# A nanobody against the tryptophan and tyrosine loops of XisI

A loop tryptophan, flanked by acidic residues, marked the site where a nanobody (VHH) met the bacterial protein XisI. Nearby loops and a short helix added tyrosines, a phenylalanine, a histidine and a valine. All structures and effects on binding described here were computed, not measured.

Target sequence: MDKLERYRDIIEHALREVVRSTESAETYAAANLRDKAVFDRRADSYLIVRQGWDGRKHINNVVVHVEILDGKIWVQEDWLEDGITAALEAAGIPKSDIVLGFYPADVRPHTEYAVA

Starting nanobody: QVQLQESGGGLVQAGGSLRLSCAASGNINSRNPMGWYRQAPGKEREFVASILLGVFTDYADSVKGRFTISRDNAKNTVYLQMNSLKPEDTAVYYCAVGRRSVYGLEEGPAYWGQGTQVTVSS

Modelled complex:
Amino acid sequence: MDKLERYRDIIEHALREVVRSTESAETYAAANLRDKAVFDRRADSYLIVRQGWDGRKHINNVVVHVEILDGKIWVQEDWLEDGITAALEAAGIPKSDIVLGFYPADVRPHTEYAVA
Amino acid sequence: QVQLQESGGGLVQAGGSLRLSCAASGNINSRNPMGWYRQAPGKEREFVASILLGVFTDYADSVKGRFTISRDNAKNTVYLQMNSLKPEDTAVYYCAVGRRSVYGLEEGPAYWGQGTQVTVSS
Repeated sequence: MDKLERYRDIIEHALREVVRSTESAETYAAANLRDKAVFDRRADSYLIVRQGWDGRKHINNVVVHVEILDGKIWVQEDWLEDGITAALEAAGIPKSDIVLGFYPADVRPHTEYAVA
Repeated sequence: QVQLQESGGGLVQAGGSLRLSCAASGNINSRNPMGWYRQAPGKEREFVASILLGVFTDYADSVKGRFTISRDNAKNTVYLQMNSLKPEDTAVYYCAVGRRSVYGLEEGPAYWGQGTQVTVSS
């Protein structure tokens, strides 16, 4: 399997697992919140959107945004308590192929992940 | 799942110094930004300082040059060295911790300490 095809499959599986775990949470069901996966393999853009209502407040937020850019996985948004990177690494993606895109470029060398 | 314990507050004369400490325990590492907010009586809680990865610091304009934030990542402990204290610095100081996916504390901390009182007399 091509490396990028494997990465796409890993990303989609990881994000589906997040959605599945959220759907089983009683708190989310009671609060009229749903996590929704949005995948575009042509653009290599993979999102989870949290959508619903907290009283009169409309909730429509990107919870996770992962992209593949220049052969590496860019984590552009990650509001998960434990983060998405652990799931990606557990599936065999090396830290050197993961970029924390929510950090400014001058911050990234201070992490164990790739700069770009 | 993060617990925060502040210490080091107290009474000090204007021009004096204090050092605050905040020990964090639980699910936290150097990628969680840590910092301090303060709240004076009758005022809203305001940002004071933050640190990320032990090296990237931000300060409120009102404390720049007088306060220094630092962090011991091995202990998950953040420190606020407060020099040249003024009566206007009198407040309850709160330790704060943000999510790993955020550069600083600007989008709001995920966890708060109970606060430690700092009183600066003239």

Numbering runs sequentially along each chain, not by an antibody scheme. Substitutions always refer to the binder, and both chains have a Tyr103.

## The surface around the target's Tyr103

Round 1 introduced R31F+G104R. In CDR1, Arg31 had made a backbone hydrogen bond to the target's Tyr103, while Gly104 in CDR3 had no lasting partner. The variant's engagement with the target likely intensified, and both substitutions were kept. Phe31 lay against the target's Leu100, Tyr103 and Thr111, Arg104 found no regular partner, and the binder's Leu53 left the target's His110. Covering a largely nonpolar patch with a ring plausibly helped, although the two changes were not separated.

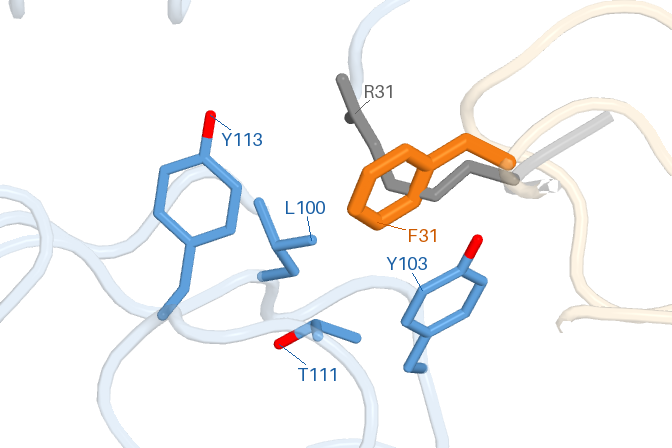
R31F beside the target's Leu100, Tyr103, Thr111 and Tyr113, with the old side chain gray, the new one orange and target residues blue. Only one of the repeated predictions is pictured each time, with dashes for its possible hydrogen bonds; the text counts only contacts that most of the models share.

Round 2 tried L52Y+V55H in CDR2, where Leu52 rested on the target's Tyr103 and Val55 grazed its His110. The model suggested far lower affinity than before, and the pair was dropped. The binder could not be placed reliably, so crowding by the two larger rings was only a conjecture.

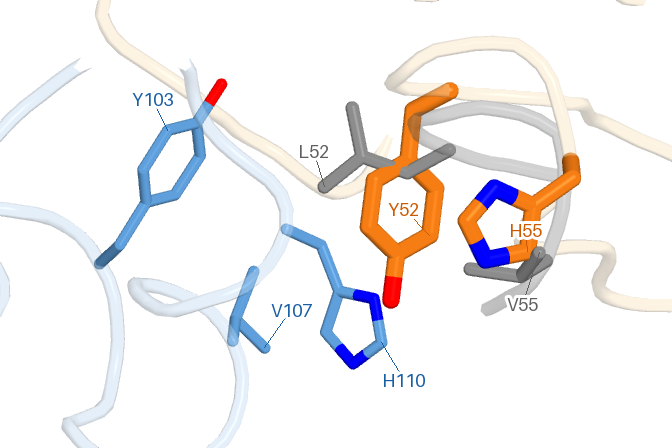
L52Y+V55H near the target's Tyr103, Val107 and His110.

## Trp79 and its acidic neighbours

Round 3 combined N29S+R99Y+S101G. Asn29 had no persistent contact. In CDR3, Arg99 and Ser101 both hydrogen-bonded to the backbone of the target's Asp78; Arg99 also touched its Trp79, and Ser101 its Phe102. With these substitutions, the binder was predicted to outperform the best design so far, and all three were retained. Ser29 stayed free, Tyr99 met Trp79, and Gly101 only brushed Asp78 and Phe102. The binder's Arg100 and Tyr111 gained packing with the target's Gly83 and Glu81, respectively. Aromatic contact and a better-settled loop may have outweighed the lost hydrogen bonds.

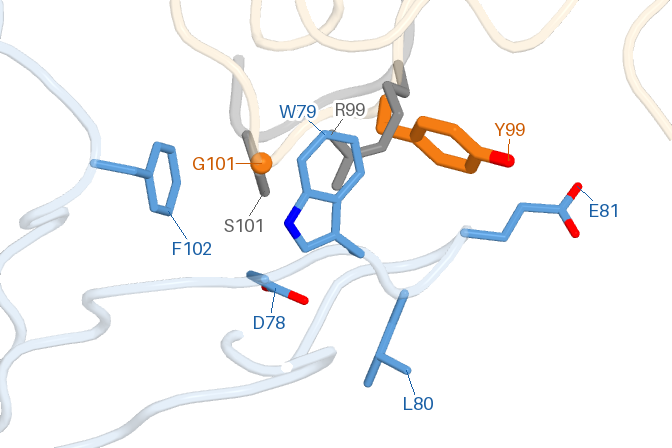
R99Y+S101G beside the target's Asp78, Trp79, Glu81 and Phe102.

Round 4 tested N27T+Y99E+E107A. Asn27 had hydrogen-bonded to the target's Asp82, while Tyr99 and, marginally, Glu107 touched its Trp79. Carrying these changes, the nanobody was probably a much weaker binder than the best design so far, which stood. No trustworthy complex emerged. Glu99 would have brought negative charge to an acidic loop, and Thr27 may have been unable to reach Asp82.

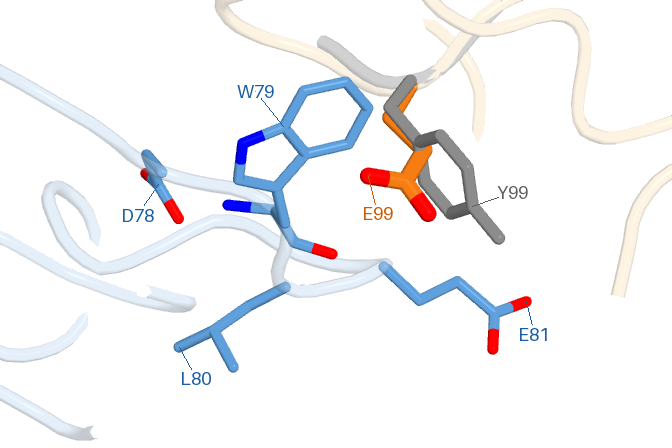
Y99E laid onto the earlier design's pose, near the target's Asp78, Trp79 and Glu81.

Round 5 enlarged three side chains with V55Y+Y99W+G101W. Val55 had skimmed the target's His110, Tyr99 had leaned on its Trp79, and Gly101 had lightly met its Asp78 and Phe102. Engagement likely faded sharply, and the variant was discarded. Tyr55 contacted His110, and Trp101 hydrogen-bonded to Asp78 while touching the target's Thr85, Leu100 and Phe102. Yet Trp99 held no partner, and the binder's Phe31 and Leu53 lost packing. The added bulk may have made local contacts at the expense of the wider fit.

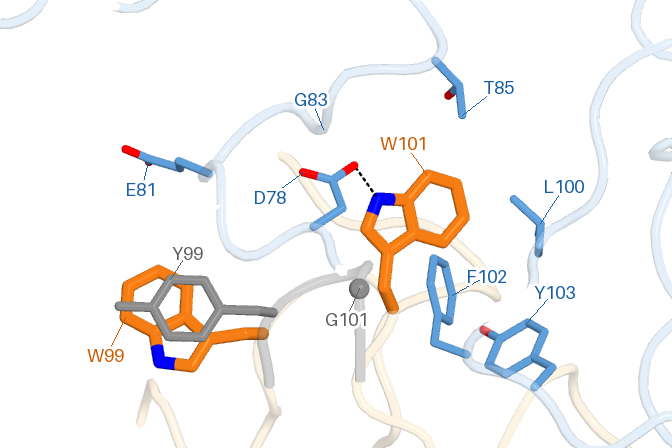
G101W+Y99W near the target's Asp78, Glu81, Thr85, Leu100 and Phe102.

## From Leu100 to the Val107 helix

Round 6 made F31I+L53V. Phe31 had spanned the target's Leu100, Tyr103, Thr111 and Tyr113, and Leu53 had shared that Tyr103 and Thr111. The model put affinity lower than before, so neither was adopted. Ile31 made a backbone hydrogen bond to the target's Tyr103 but missed Tyr113, and Val53 shifted to His110. CDR3 also lost packing with the target's Asp82 and Val107. The smaller side chains apparently covered this surface less well.

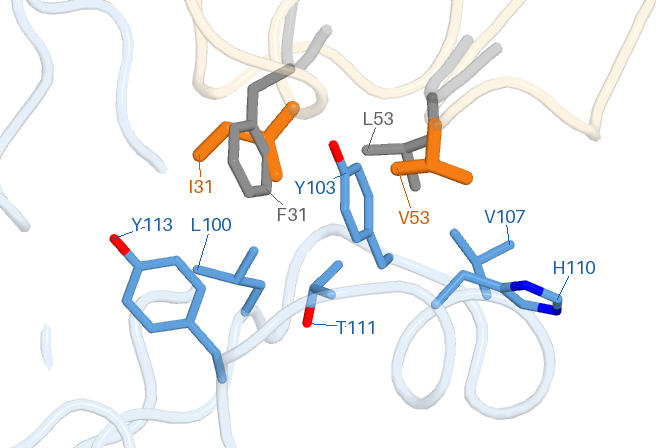
F31I+L53V with the target's Leu100, Tyr103, His110, Thr111 and Tyr113.

Round 7 paired L52I+F56S. Leu52 had touched the target's Tyr103, and Phe56 had covered its Val107 and His110. The binder was predicted to fall far short of the best design so far and was set aside. Ile52 preserved its contact, but Ser56 had none that lasted. Although Val55 moved against His110, it probably could not replace the missing ring.

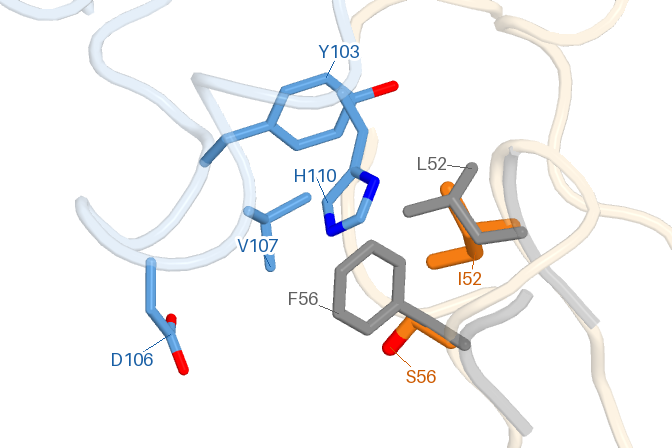
F56S+L52I near the target's Tyr103, Val107 and His110.

Round 8 applied L53V+G101V+Y103F. Leu53 had met the target's Tyr103 and Thr111, and Gly101 had just reached its Asp78 and Phe102. The binder's Tyr103 had nestled against the target's Tyr103, Pro104 and Val107. This was probably a far weaker binder, and it went no further. Its placement was too uncertain to distinguish among lost reach at 53, crowding at 101 and the missing hydroxyl at 103.

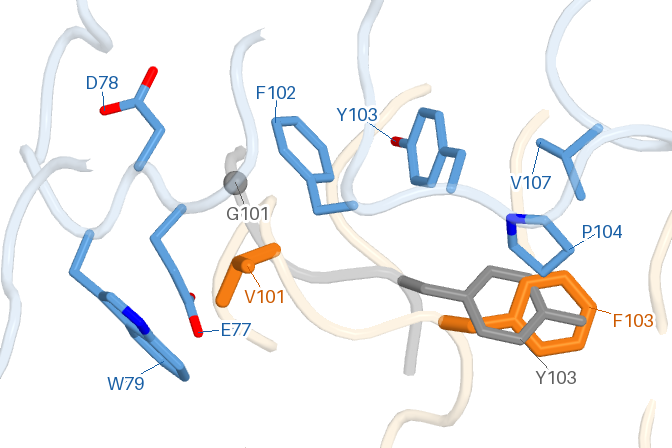
Y103F+G101V near the target's Asp78, Phe102, Tyr103, Pro104 and Val107.

Round 9 used N27L+Y103F, altering the hydrogen-bond partner of the target's Asp82 and the ring beside its Tyr103, Pro104 and Val107. Engagement likely fell steeply, and the pair was rejected. Phe103 kept all three neighbours, whereas Leu27 touched Asp82 without bonding to it, and the binder's Arg100 left the target's Gly83. A nonpolar group against a carboxylate was the clearer liability, though the lost hydroxyl may also have mattered.

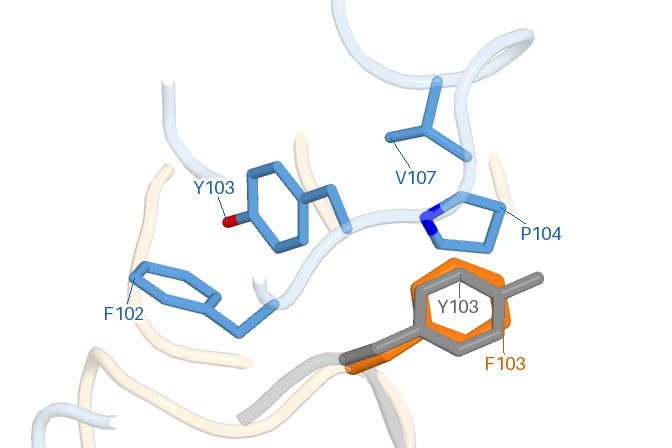
Y103F beside the target's Phe102, Tyr103, Pro104 and Val107.

Round 10 brought F56S+Y99R, replacing the ring on the target's Val107 and His110 and the ring on its Trp79. The model suggested reduced affinity, and the best design so far remained. Ser56 scarcely reached Val107. Arg99 still met Trp79, but the binder's Val102 lost that residue and its Tyr111 lost the target's Glu81. Extra His110 contacts from Leu53 and Val55 apparently did not compensate.

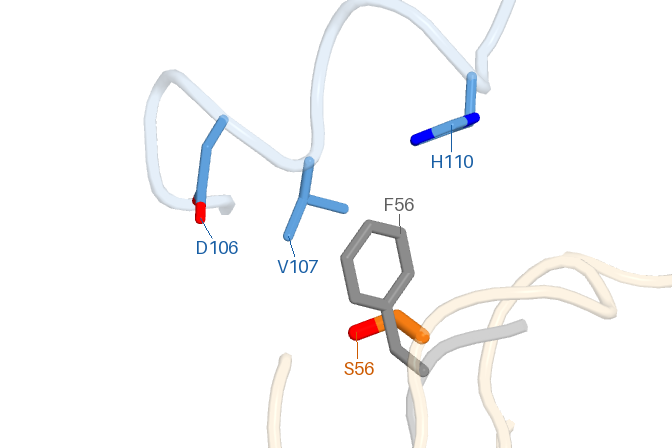
F56S near the target's Asp106, Val107 and His110.

## Pro104 and the Glu81–Asp82 loop

Round 11 examined Y103D+Y111Q. The binder's Tyr103 had lain against the target's Tyr103, Pro104 and Val107, and its Tyr111 had hydrogen-bonded to the target's Glu81. The variant was predicted to trail the best design so far by a wide margin and was not kept. No dependable arrangement was found. A short, charged aspartate would be expected to suit that nonpolar surface poorly.

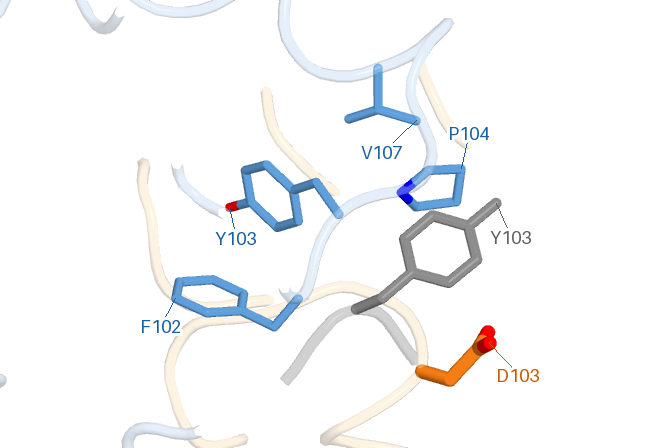
Y103D laid onto the earlier design's pose, beside the target's Tyr103, Pro104 and Val107.

Round 12 introduced F56N+R100N. Phe56 had rested on the target's Val107 and His110, and Arg100 on its Asp82 and Gly83. The result was probably a much weaker binder, and it was abandoned. The model could not settle on a complex. Loss of the ring at 56 fitted rounds 7 and 10, leaving the effect of Asn100 unknown.

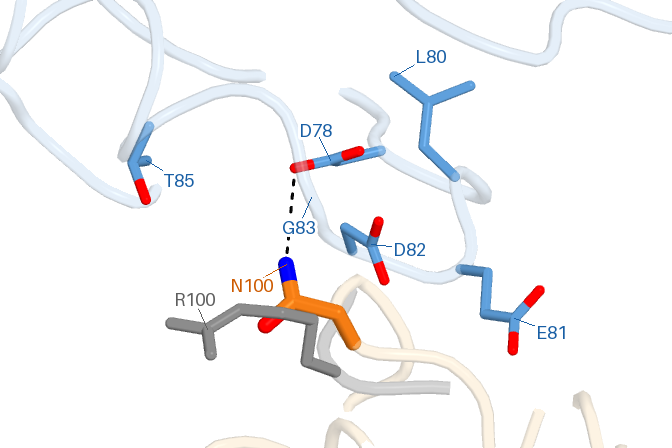
R100N near the target's Glu81, Asp82 and Gly83.

Round 13 tried V55G+Y99K, changing a glancing contact with the target's His110 and a fuller one with its Trp79. Engagement likely weakened greatly, so both were dropped. The binding geometry was unresolved. Lysine offered a charge suited to the acidic loop but no flat face for Trp79, and glycine may have loosened CDR2.

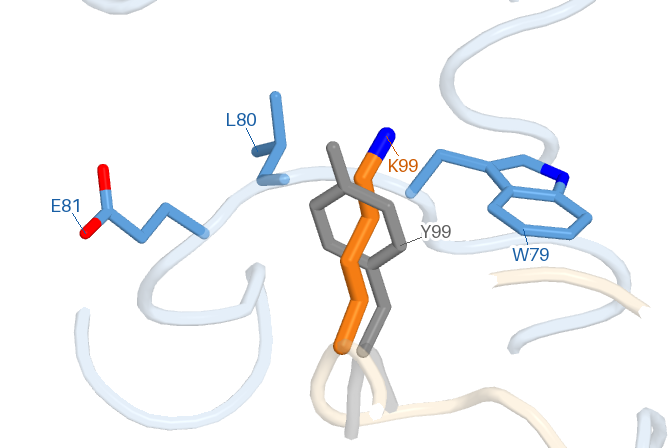
Y99K near the target's Trp79, Leu80 and Glu81.

Round 14 combined F56G+Y103E. Both original rings had touched the target's Val107, with Phe56 extending to its His110 and the binder's Tyr103 to its Tyr103 and Pro104. The model placed affinity far below its previous level, and the pair was discarded. No credible docking remained, plausibly because Val107 had lost its aromatic cover from both loops.

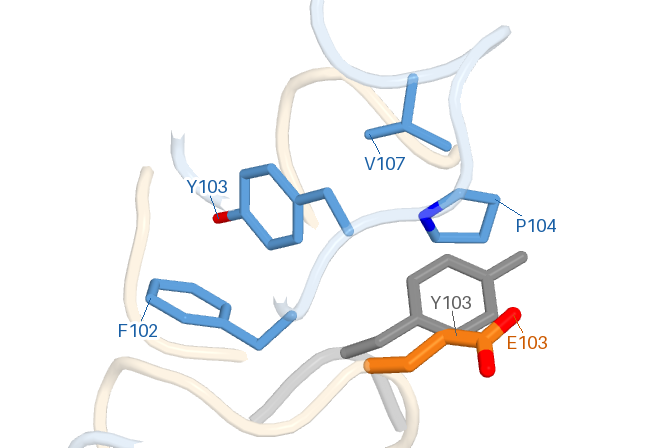
Y103E laid onto the earlier design's pose, near the target's Tyr103, Pro104 and Val107.

## His110 and the CDR3 face

Round 15 tested L53I+V55Q+Y111K. Leu53 had contacted the target's Tyr103 and Thr111, Val55 had brushed its His110, and Tyr111 had hydrogen-bonded to its Glu81. The binder was expected to underperform the best design so far and was not retained. Gln55 gained a hydrogen bond to His110, but Ile53 lost Thr111 and Lys111 hardly met Glu81, despite their opposite charges. The binder's Phe31 and Arg100 also shed contacts. The new bond seemingly could not repay these losses.

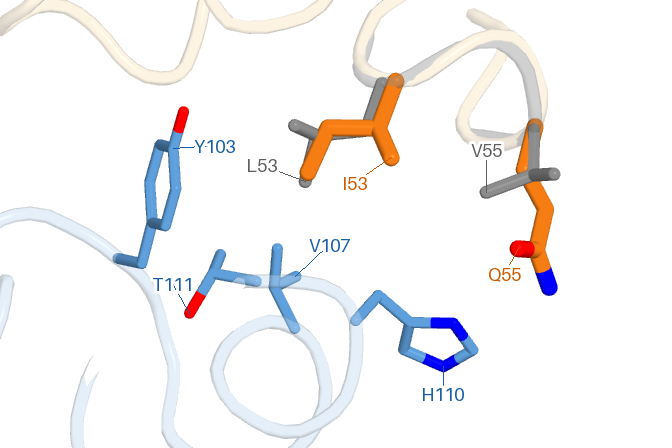
L53I+V55Q beside the target's Tyr103, Val107, His110 and Thr111.

Round 16 made G101S+V102I+E107P. Gly101 had grazed the target's Asp78 and Phe102, while Val102 and, faintly, Glu107 touched its Trp79. This was probably a far weaker binder, and it was set aside. With no reliable structure, the cause stayed open. Serine had been accommodated at 101 earlier, so extra bulk at 102 or a backbone constraint at 107 may have contributed.

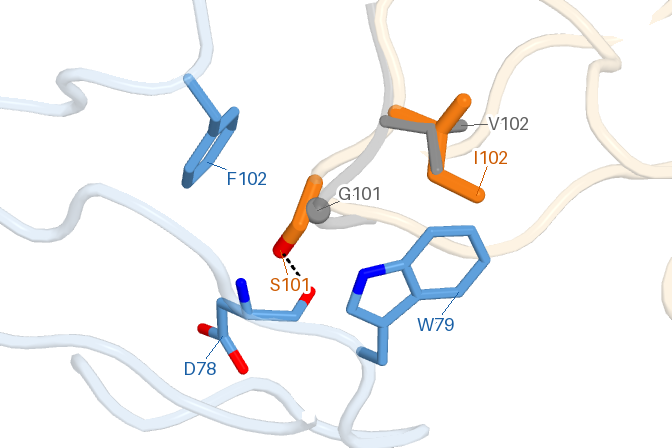
G101S+V102I near the target's Asp78, Trp79 and Phe102.

Round 17 paired V55A+Y99E, at residues that had skimmed the target's His110 and leaned on its Trp79, respectively. Engagement likely declined steeply, and neither was kept. The binder's position was again uncertain. As in round 4, glutamate would have removed an aromatic contact and risked repulsion from the target's Asp78 and Glu81.

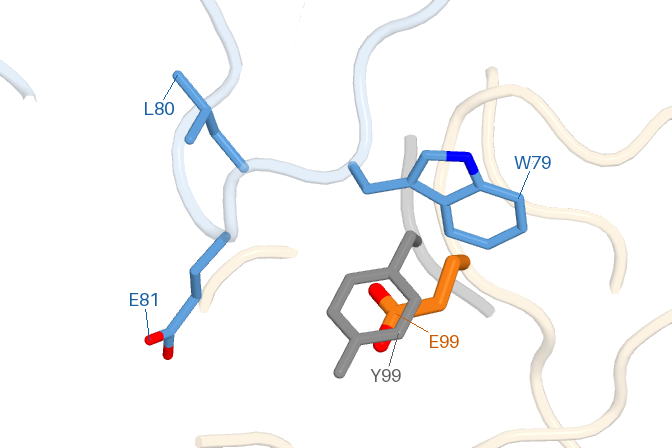
Y99E beside the target's Trp79, Leu80 and Glu81.

Round 18 applied L52I+R100P. Leu52 had rested on the target's Tyr103, and Arg100 on its Asp82 and Gly83. The model suggested higher affinity than before, and both were carried forward. Ile52 only brushed the target's Tyr103, while Pro100 fitted against its Glu81 and Asp82, and Tyr99 gained Glu81. Proline may have stiffened CDR3 in a suitable shape, though it was not tested alone. The gain also pointed to F56S as the likelier problem in round 7.

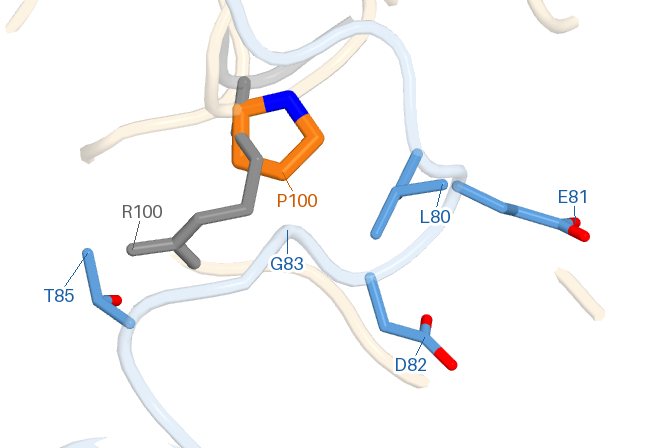
R100P beside the target's Glu81, Asp82 and Gly83.

## What the XisI surface favored

The best design overall carried N29S+R31F+L52I+R99Y+R100P+S101G+G104R. It was predicted to bind far better than the starting nanobody, with moderate confidence in the modelled interface.

Final nanobody: QVQLQESGGGLVQAGGSLRLSCAASGNISSFNPMGWYRQAPGKEREFVASIILGVFTDYADSVKGRFTISRDNAKNTVYLQMNSLKPEDTAVYYCAVGYPGVYRLEEGPAYWGQGTQVTVSS

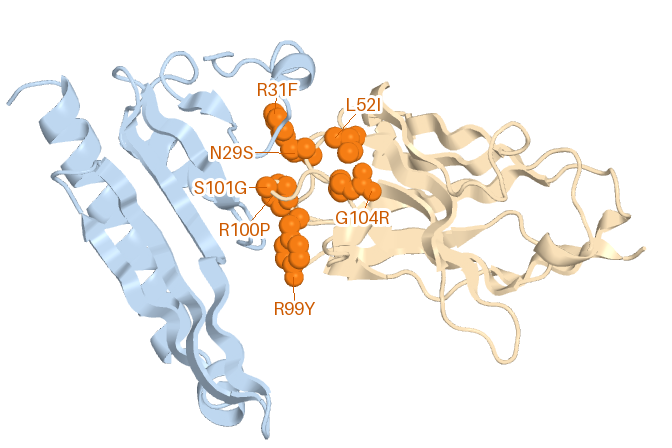
The final complex, with the target pale blue, the binder pale orange and side chains that differ from the start as orange spheres.

Because substitutions always came in groups, preferences at single positions were inferences. The predictions favored aromatic cover at four binder positions: Phe31 over the target's Leu100, Tyr103, Thr111 and Tyr113; Phe56 over its Val107 and His110; Tyr99 against its Trp79; and Tyr103 against its Tyr103, Pro104 and Val107. The binder's Leu53 and Val102 supplied aliphatic packing beside these rings.

At the acidic loop, the predictions favored neutral hydrogen-bond donors, with the binder's Asn27 serving the target's Asp82 and its Tyr111 serving Glu81. Compact residues, proline at 100 and glycine at 101, suited the adjoining stretch of CDR3. The changes to avoid were small or polar replacements at 56, acids at 99 or 103, loss of the donors at 27 and 111, and bulky additions at 52, 99 or 101.